Target, the phosphatase-like domain-containing beta-lactamase hydrolase-like protein from Alphaproteobacteria (possibly a single domain of it): MRAPVADPNDIYNWLRLDERTTTSGQPTQAQFDEIAALGVREIINLAPATSEKALKNEAEILAALGLRYTHIPVDFQNPTEEDFDRFRAVFEAAGDSATHVHCIANYRVSAFLYLYRISAGMEEARARADLDKIWTPNPVWAAFIERMRARNSAQ

Starting binder, a 69-residue minibinder: QDYAGMSDDDAEYLAIIENEARRNEAPATLEILRRPDGSAEPKGVSADPAFEKEMSREALEVLEAIRSQ

Modelled complex:
């Protein structure tokens, strides 16, 4: 039995959700080499380009690595239903391809993946356990989560 | 509350600081007067070196209010 490639241990707020999906805060240029080495084929970035910690040439760096890149900037103080719906469409379109989702601190991402996973049928407590490894959402994000959960129940 | 004028980065950084303060309180429930700024020598430094930055005046005022409780 071959040992799997180990996850990196130096990427800010790294969390693996399953074999397909990994998440983190903002990787450096060099750290994207480590992510590609895991077999990741898709990168989704939820951080605004204006963030001080954002990697300015991220699209070019990822293109040079042969990775598909989707940038969905999400305002930390005002996440929207449209933001989430764009994320879901891209995430689902990737199918079974290994996908890495990042922002600045994994706060936006962990909330989005929590919402996605419960919409896909995961037990809420299980999805919440992974979110809680990263943070307890502040009032803005808690309210956003409740709005999105209410929307899902009404459908 | 409304933090008009606060940049997206400062709001996010404040959320990181607040989350770390909350978690330090929960794991160390024996500290009645623990402050968020590490005056009780937190085990995990909240500021990952990659995330340290100078906070805006508005964010510092909120942090100061938390610390004075």
């Amino acid at each position: 039995m071959r040992a799997p490639v180990a996850d990196p241990n130096d990427i800010y707020n790294w969390l693996r959700l399953d074999e397909r999906t990994t998440t983190s805060g903002q990787p450096t240029q060099a750290q994207f080499d480590e992510i590609a080495a895991l077999g990741v084929r898709e990168i989704i970035n939820l951080a605004p380009a204006t963030s001080e910690k954002a990697l300015k040439n991220e699209a070019e760096i990822l293109a040079a690595l042969g990775l598909r890149y989707t940038h969905i900037p999400v305002d930390f103080q005002n996440p929207t239903e449209e933001d989430f719906d764009r994320f879901r469409a891209v995430f689902e379109a990737a199918g079974d391809s290994a996908t890495h989702v990042h922002c600045i601190a994994n706060y936006r991402v962990s909330a989005f993946l929590y919402l996605y996973r419960i919409s896909a049928g995961m037990e809420e407590a299980r999805a919440r356990a992974d979110l809680d490894k990263i943070w307890t959402p502040n009032p803005v994000w808690a309210a956003f989560i409740e709005r999105m959960r209410a929307r899902n129940s009404a459908q | 509350q409304d933090y008009a004028g606060m940049s997206d980065d400062d709001a996010e950084y404040l959320a990181i600081i607040e989350n770390e303060a909350r978690r330090n309180e929960a794991p160390a429930t024996l500290e009645i007067l623990r402050r968020p700024d590490g005056s009780a020598e937190p085990k995990g430094v909240s500021a990952d070196p990659a995330f340290e930055k100078e906070m805006s005046r508005e964010a510092l005022e909120v942090l100061e209010a938390i610390r004075s409780q």

The target site consisted mostly of loops, including Y12–N13, T50–K53, D75–Q77, I104–A105 and W135–T136, with Y107 and R108 contributed by a helix. The starting binder met it mainly through helix 1, from D8 to R23, with further contacts from the preceding loop and helix 2.

All structures and effects on binding were computed with a model, and none was measured. Each variant was compared with the best design up to that point, termed the reference, which was initially the starting binder.

## Variant 1: R34A

The R34A substitution appeared to do nothing to predicted binding. Neither arginine nor alanine made a stable target contact from this position in binder strand 1, so the long, charged side chain was probably dispensable. The reference was retained.

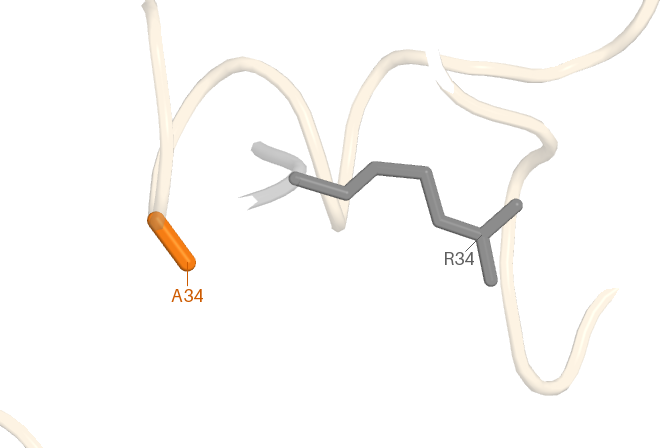
R34A, with the old binder laid onto the new pose, the old side chain gray and the new one orange; target residues, blue in close-ups, are too distant to be drawn here. Throughout, dashed lines are the polar contacts of just the one model drawn; the description keeps to bonds found in a majority of the models.

## Variant 2: F51S

With F51S, binding was predicted to be comparable. F51, in binder helix 2, had rested against target Y12, whereas serine found no lasting partner. This aromatic contact apparently contributed little, and the reference stayed unchanged.

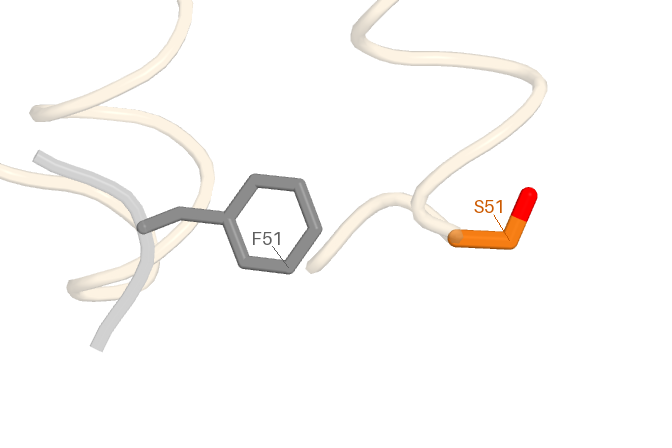
F51S, with the old binder laid onto the new pose and no target residue near enough to draw.

## Variant 3: R23F and D48L

The R23F/D48L variant was classified computationally as affinity-reducing and was set aside. In binder helix 1, R23 had hydrogen-bonded to the backbone of target D132 and packed against W135, while binder loop residue D48 only grazed target Y12. The variant could not be placed reliably on the target. Phenylalanine cannot supply arginine's hydrogen bond, but the two substitutions were not separated.

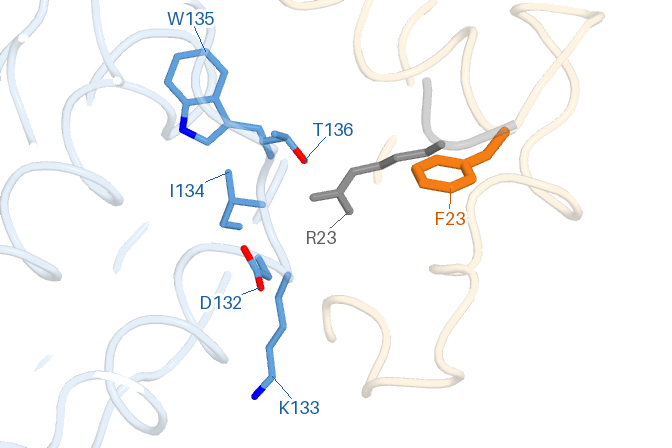
R23F with target residues D132 to T136.

## Variant 4: S7N

The S7N substitution seemed to leave modelled binding about the same and was not adopted. Serine and asparagine each made only glancing contact with target Q77 from this binder loop position, consistent with a mild polar exchange at the rim of the interface.

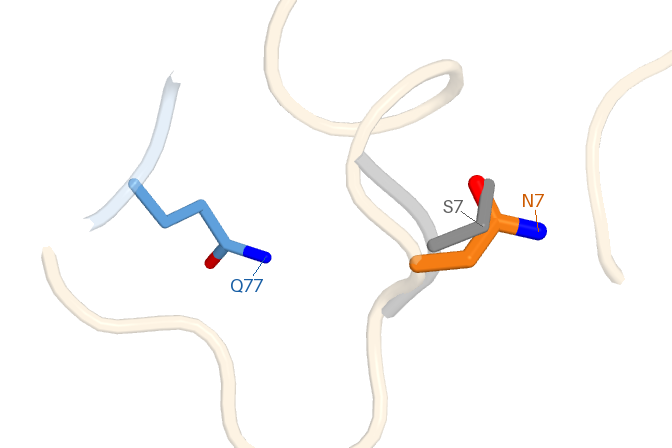
S7N beside target Q77.

## Variant 5: R23Y

When R23Y was made alone, binding was expected to be poorer, and arginine was kept. No dependable pose emerged to show what became of the contacts with target D132 and W135. Tyrosine can both pack and donate a hydrogen bond, so the result suggested a need for arginine's flexible reach or its charge.

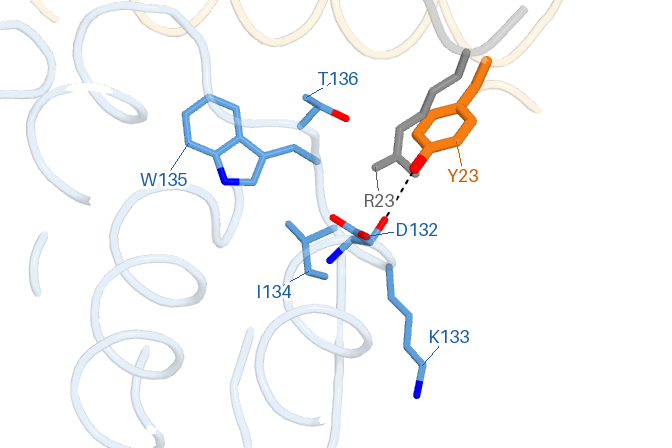
R23Y with the target segment from D132 to T136.

## Variant 6: E12I

The prediction classed E12I as affinity-reducing, and the reference stood. In binder helix 1, E12 had lain against target F76 and I104 while forming a salt bridge with target R108. The variant's binding geometry was uncertain. Isoleucine offers hydrocarbon for packing but no carboxylate, making the loss of the charge pair a plausible cause.

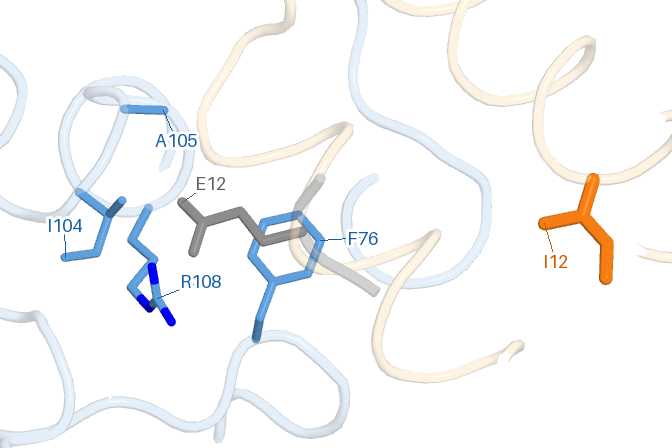
E12I laid onto the earlier design's pose, with target F76, I104, A105 and R108.

## Variant 7: D8R

The D8R substitution appeared to hurt predicted binding and was dropped. D8, in binder helix 1, had packed against target D75 and F76, hydrogen-bonded to the backbone of F76 and Q77, and formed a salt bridge with R108. No trustworthy complex was obtained. Arginine presumably could not accept those hydrogen bonds, and it would bring a bulky positive group toward target R108.

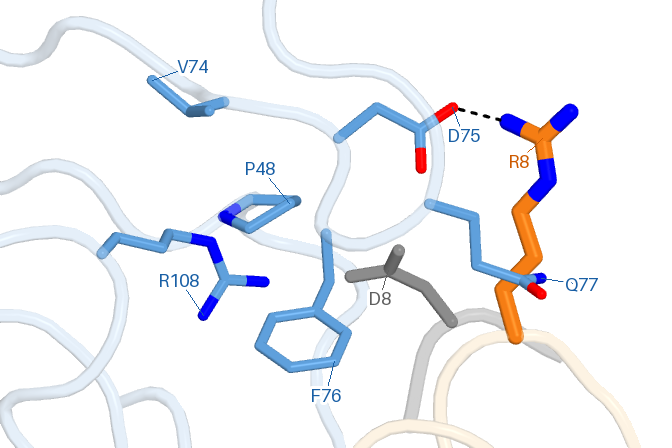
D8R among target P48, V74 to Q77, and R108.

## Variant 8: N19W and F51Y

With N19W and F51Y together, binding was predicted to be poorer, and neither was kept. N19, in binder helix 1, had hydrogen-bonded to target Y107 and the T136 backbone while lying against W135; binder F51 had contacted target Y12. The variant's placement was unresolved. Given the earlier tolerance of F51S, a bulky indole in place of a small amide was the likelier cause, although it was not tested alone.

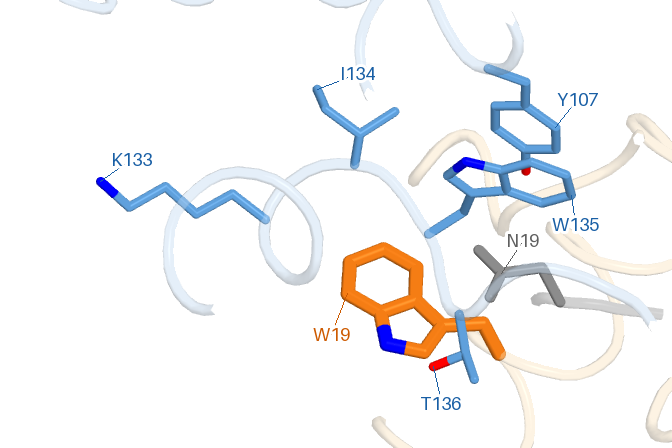
N19W laid onto the earlier design's pose, with target Y107 and K133 to T136.

## Variant 9: E12Y and N19V

The E12Y/N19V variant was classified as strongly affinity-reducing in the model and was discarded. It removed both the binder carboxylate that paired with target R108 and the amide that bonded to target Y107 and T136. No reliable pose resulted. The loss of polar anchoring along helix 1 could explain the large decline, but the share of each substitution was unknown.

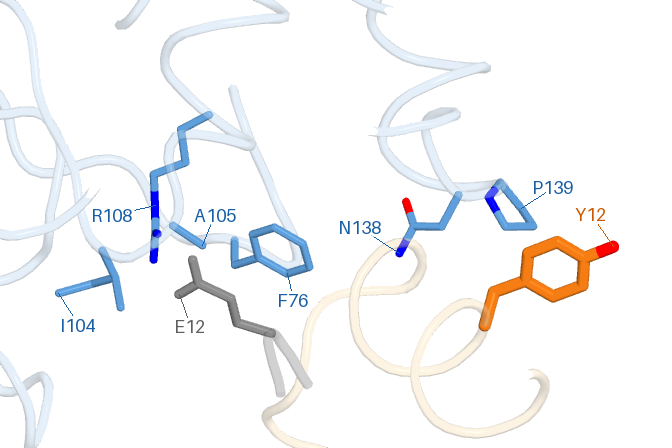
E12Y laid onto the earlier design's pose, with target F76, I104, A105, R108, N138 and P139.

## Variant 10: N19L

The N19L substitution seemed to hurt computed binding severely, so asparagine stayed. The model did not settle on a bound arrangement. Leucine is close to asparagine in size and might still pack against target W135, but its side chain cannot hydrogen-bond to target Y107 or T136. This pointed to the polar amide as the important feature of binder position 19.

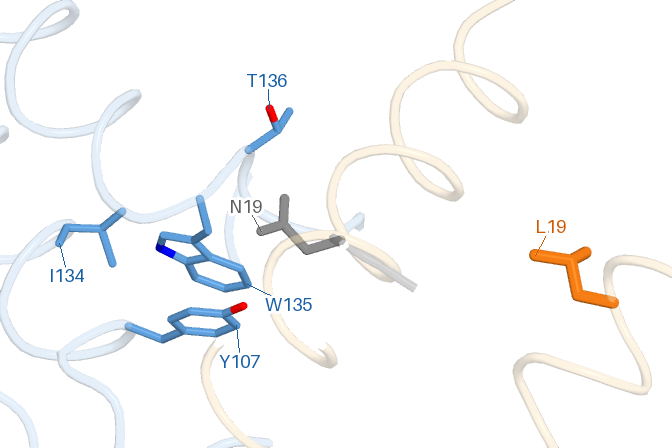
N19L laid onto the earlier design's pose, with target Y107, I134, W135 and T136.

## Variant 11: E12D and R23L

When E12D was combined with R23L, binding was expected to be poorer, and the reference was retained. Aspartate kept the charge that had paired with target R108 but shortened its reach, while leucine removed the group that had bonded to the target D132 backbone. Either could have been responsible, and the pose was too uncertain to distinguish them.

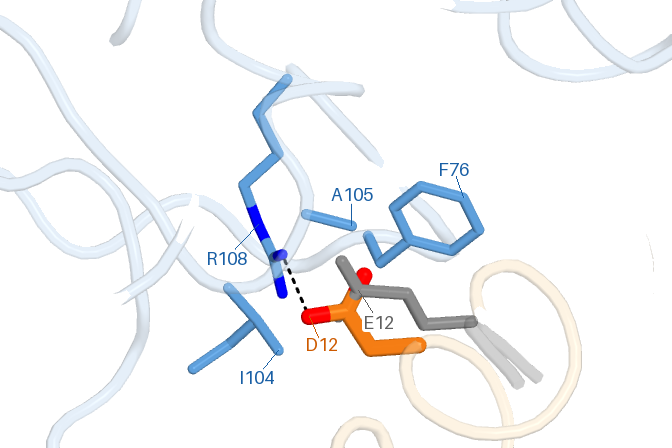
E12D with target F76, I104, A105 and R108.

## Variant 12: M6L

The prediction classed M6L as strongly affinity-enhancing, and this variant became the reference. In the binder loop before helix 1, methionine and leucine made the same backbone hydrogen bond to target Q77, so the local contact did not explain the gain. Elsewhere, binder Y13 gained a hydrogen bond to target E52 and packing against K53, while binder D8 came near the like charge of target D75. Leucine may have acted indirectly on the seating of the helix.

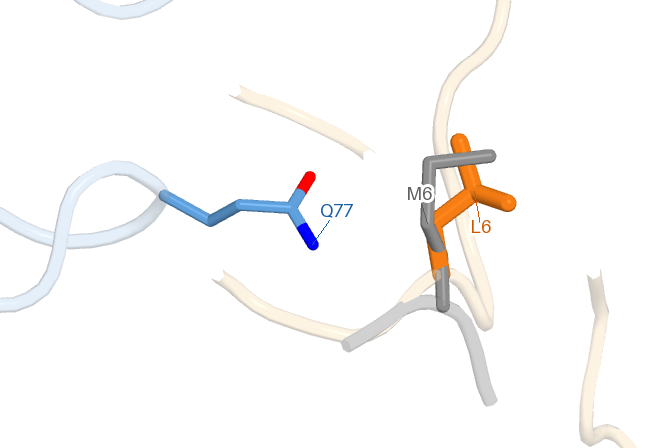
M6L beside target Q77.

## Variant 13: A65K

The A65K substitution appeared to help predicted binding and was carried forward with M6L. Alanine in binder helix 3 had made no persistent target contact, whereas lysine lay against target E52 and formed a salt bridge with it. The longer, positive side chain probably suited an acidic target residue that had also lain close to binder D9 in the starting complex.

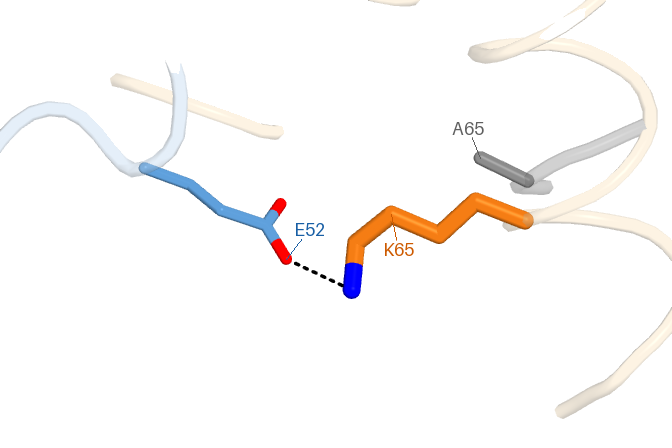
A65K beside target E52.

## Variant 14: A11V and K65Y

With A11V and K65Y, binding was predicted to be poorer, and both were rejected. At position 11 in binder helix 1, valine added packing against target F76 to alanine's contact with Q77. Tyrosine at 65 lost the salt bridge to target E52 and found no stable replacement. Hydrogen bonds from the binder Y3 backbone to target Q77 and from binder D9 to target S51 also disappeared. The lost charge pair was a likely contributor, though a cost from valine could not be excluded.

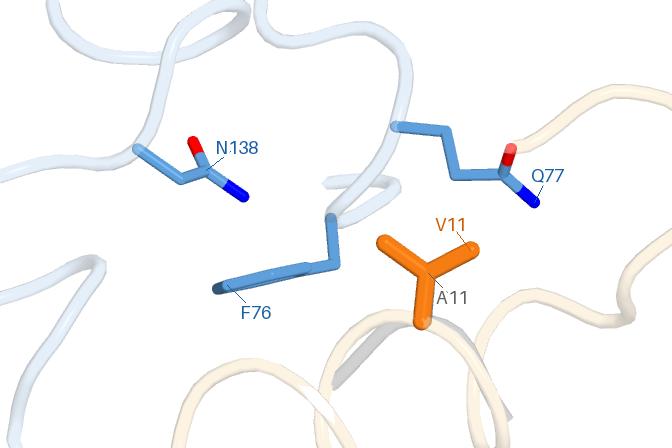
A11V with target F76, Q77 and N138.

## Variant 15: R23W

R23W was classified computationally as strongly affinity-reducing and was not kept. In this reference, binder R23 only brushed target K133 and I134, and the variant had no well-defined pose, so the contacts did not account for the size of the loss. Every replacement at 23 had put a neutral, more hydrophobic group there, suggesting a preference for a flexible, charged side chain.

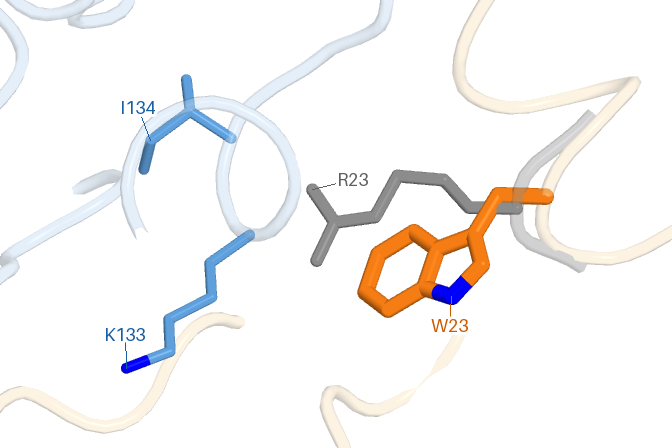
R23W with target K133 and I134.

## Variant 16: I16L

The I16L substitution seemed to hurt modelled binding, and isoleucine was retained. In binder helix 1, I16 had packed against target A105 and Y107. Leucine kept the Y107 contact but exchanged A105 for target Y12. Because the two side chains are isomers, the difference probably reflected shape, with the beta-branched isoleucine fitting better beside A105.

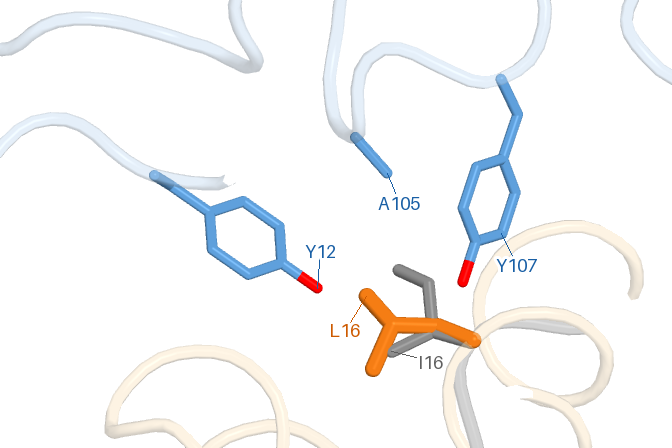
I16L with target Y12, A105 and Y107.

## Variant 17: Y13D and P42I

When Y13D and P42I were made together, binding was expected to be better, and both entered the reference. In binder helix 1, Y13 had hydrogen-bonded to target E52 and packed against K53; aspartate instead formed a salt bridge with K53, despite the nearby negative charge of E52. Position 42, in binder strand 2, had no stable target contact before or after.

Binder Y3 also gained packing against target N138 and P139. Binder D8 gained packing against target Q77 but lost its salt bridge to R108, and binder D9 lost its contacts with target S51. The new charge pair may have helped, but an indirect effect of replacing proline was also possible.

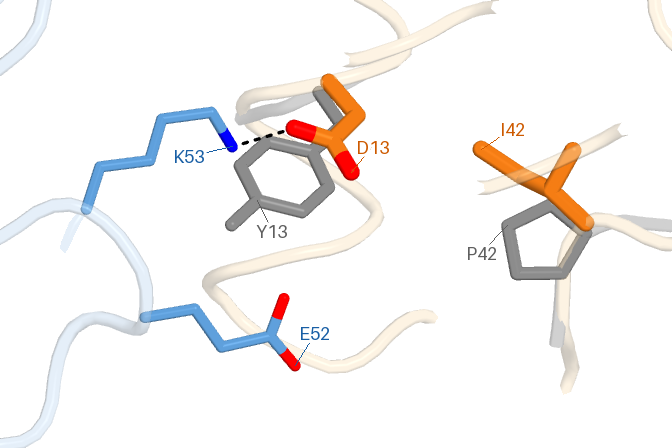
The Y13D/P42I variant with target E52 and K53.

## Variant 18: E54K and L60K

The model classed E54K/L60K as affinity-enhancing, and the variant became the reference. Neither position 54 in binder helix 2 nor position 60 in helix 3 engaged the target consistently, before or after substitution. The only added contact was a hydrogen bond from the binder A15 backbone to target Y107, leaving the gain largely unexplained. A smaller net negative charge on the binder was one possible reason.

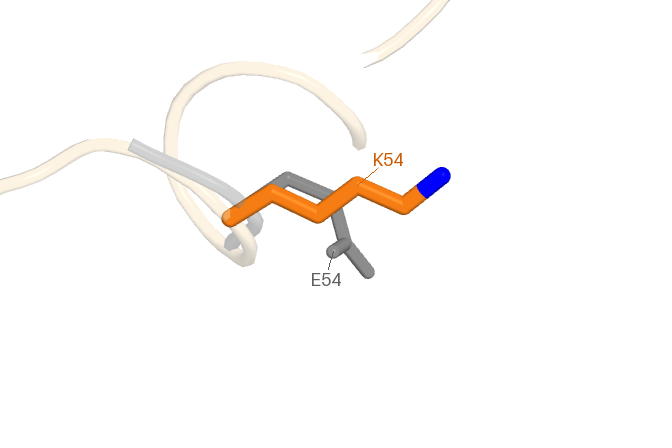
E54K, with no target residue close enough to be drawn.

## Variant 19: D8Y and E58S

The D8Y/E58S pair appeared to hurt predicted binding and was not adopted. Tyrosine at binder position 8 packed against target P48, D75 and F76 and hydrogen-bonded to T50, but gave up aspartate's hydrogen bonds to the F76 and Q77 backbone. In binder helix 3, serine at 58 preserved glutamate's contact with target Y12. Loss of the backbone bonds was the likelier cause, in keeping with D8R, although D8Y was not isolated.

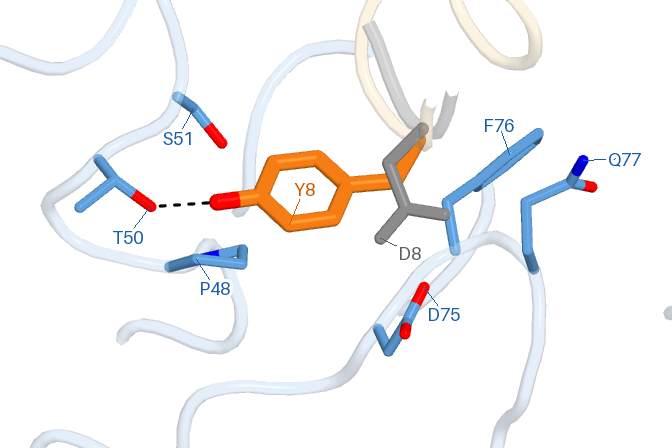
D8Y with target P48, T50, S51 and D75 to Q77.

## Final design and interface requirements

The best design was variant 18, which carried M6L, Y13D, P42I, E54K, L60K and A65K. It was predicted to bind far better than the starting binder, and its interface was modelled with confidence.

Final binder sequence: QDYAGLSDDDAEDLAIIENEARRNEAPATLEILRRPDGSAEIKGVSADPAFEKKMSREAKEVLEKIRSQ

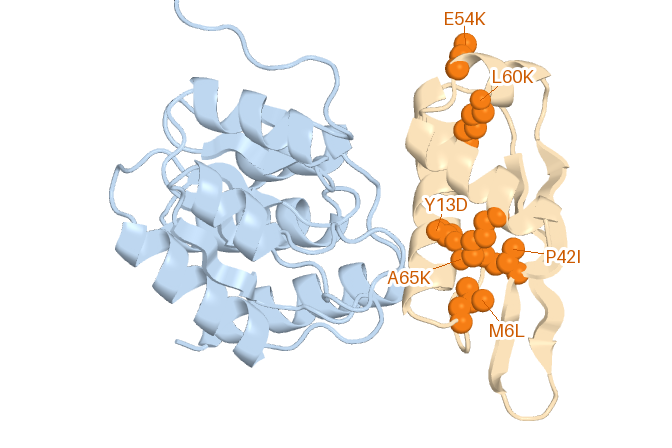
The whole final complex, with the target pale blue, the binder pale orange and the side chains that differ from the start as orange spheres.

The predictions favored an interface carried by binder helix 1, with polar anchors around a closely fitted hydrophobic patch. Aspartate at 8 bonded to the backbone of target F76 and Q77, glutamate at 12 paired with target R108, and asparagine at 19 bonded to the target T136 backbone beside W135. Between them, binder A11, A15 and the beta-branched I16 covered target F76, A105 and Y107. Arginine was preferred at 23, although its partner shifted and was target N13 in the final complex.

Around this core, the predictions favored leucine at binder position 6 and lysine at 65, opposite target E52. Aspartate at 13, facing target K53, was supported only together with isoleucine at 42, and the lysines at 54 and 60 only as a pair. Binder positions 7, 34 and 51 tolerated the single substitutions tested. The predictions argued against hydrophobic or aromatic replacements at 12, 19 and 23, bulky or positive residues at 8, and altered branching at 16.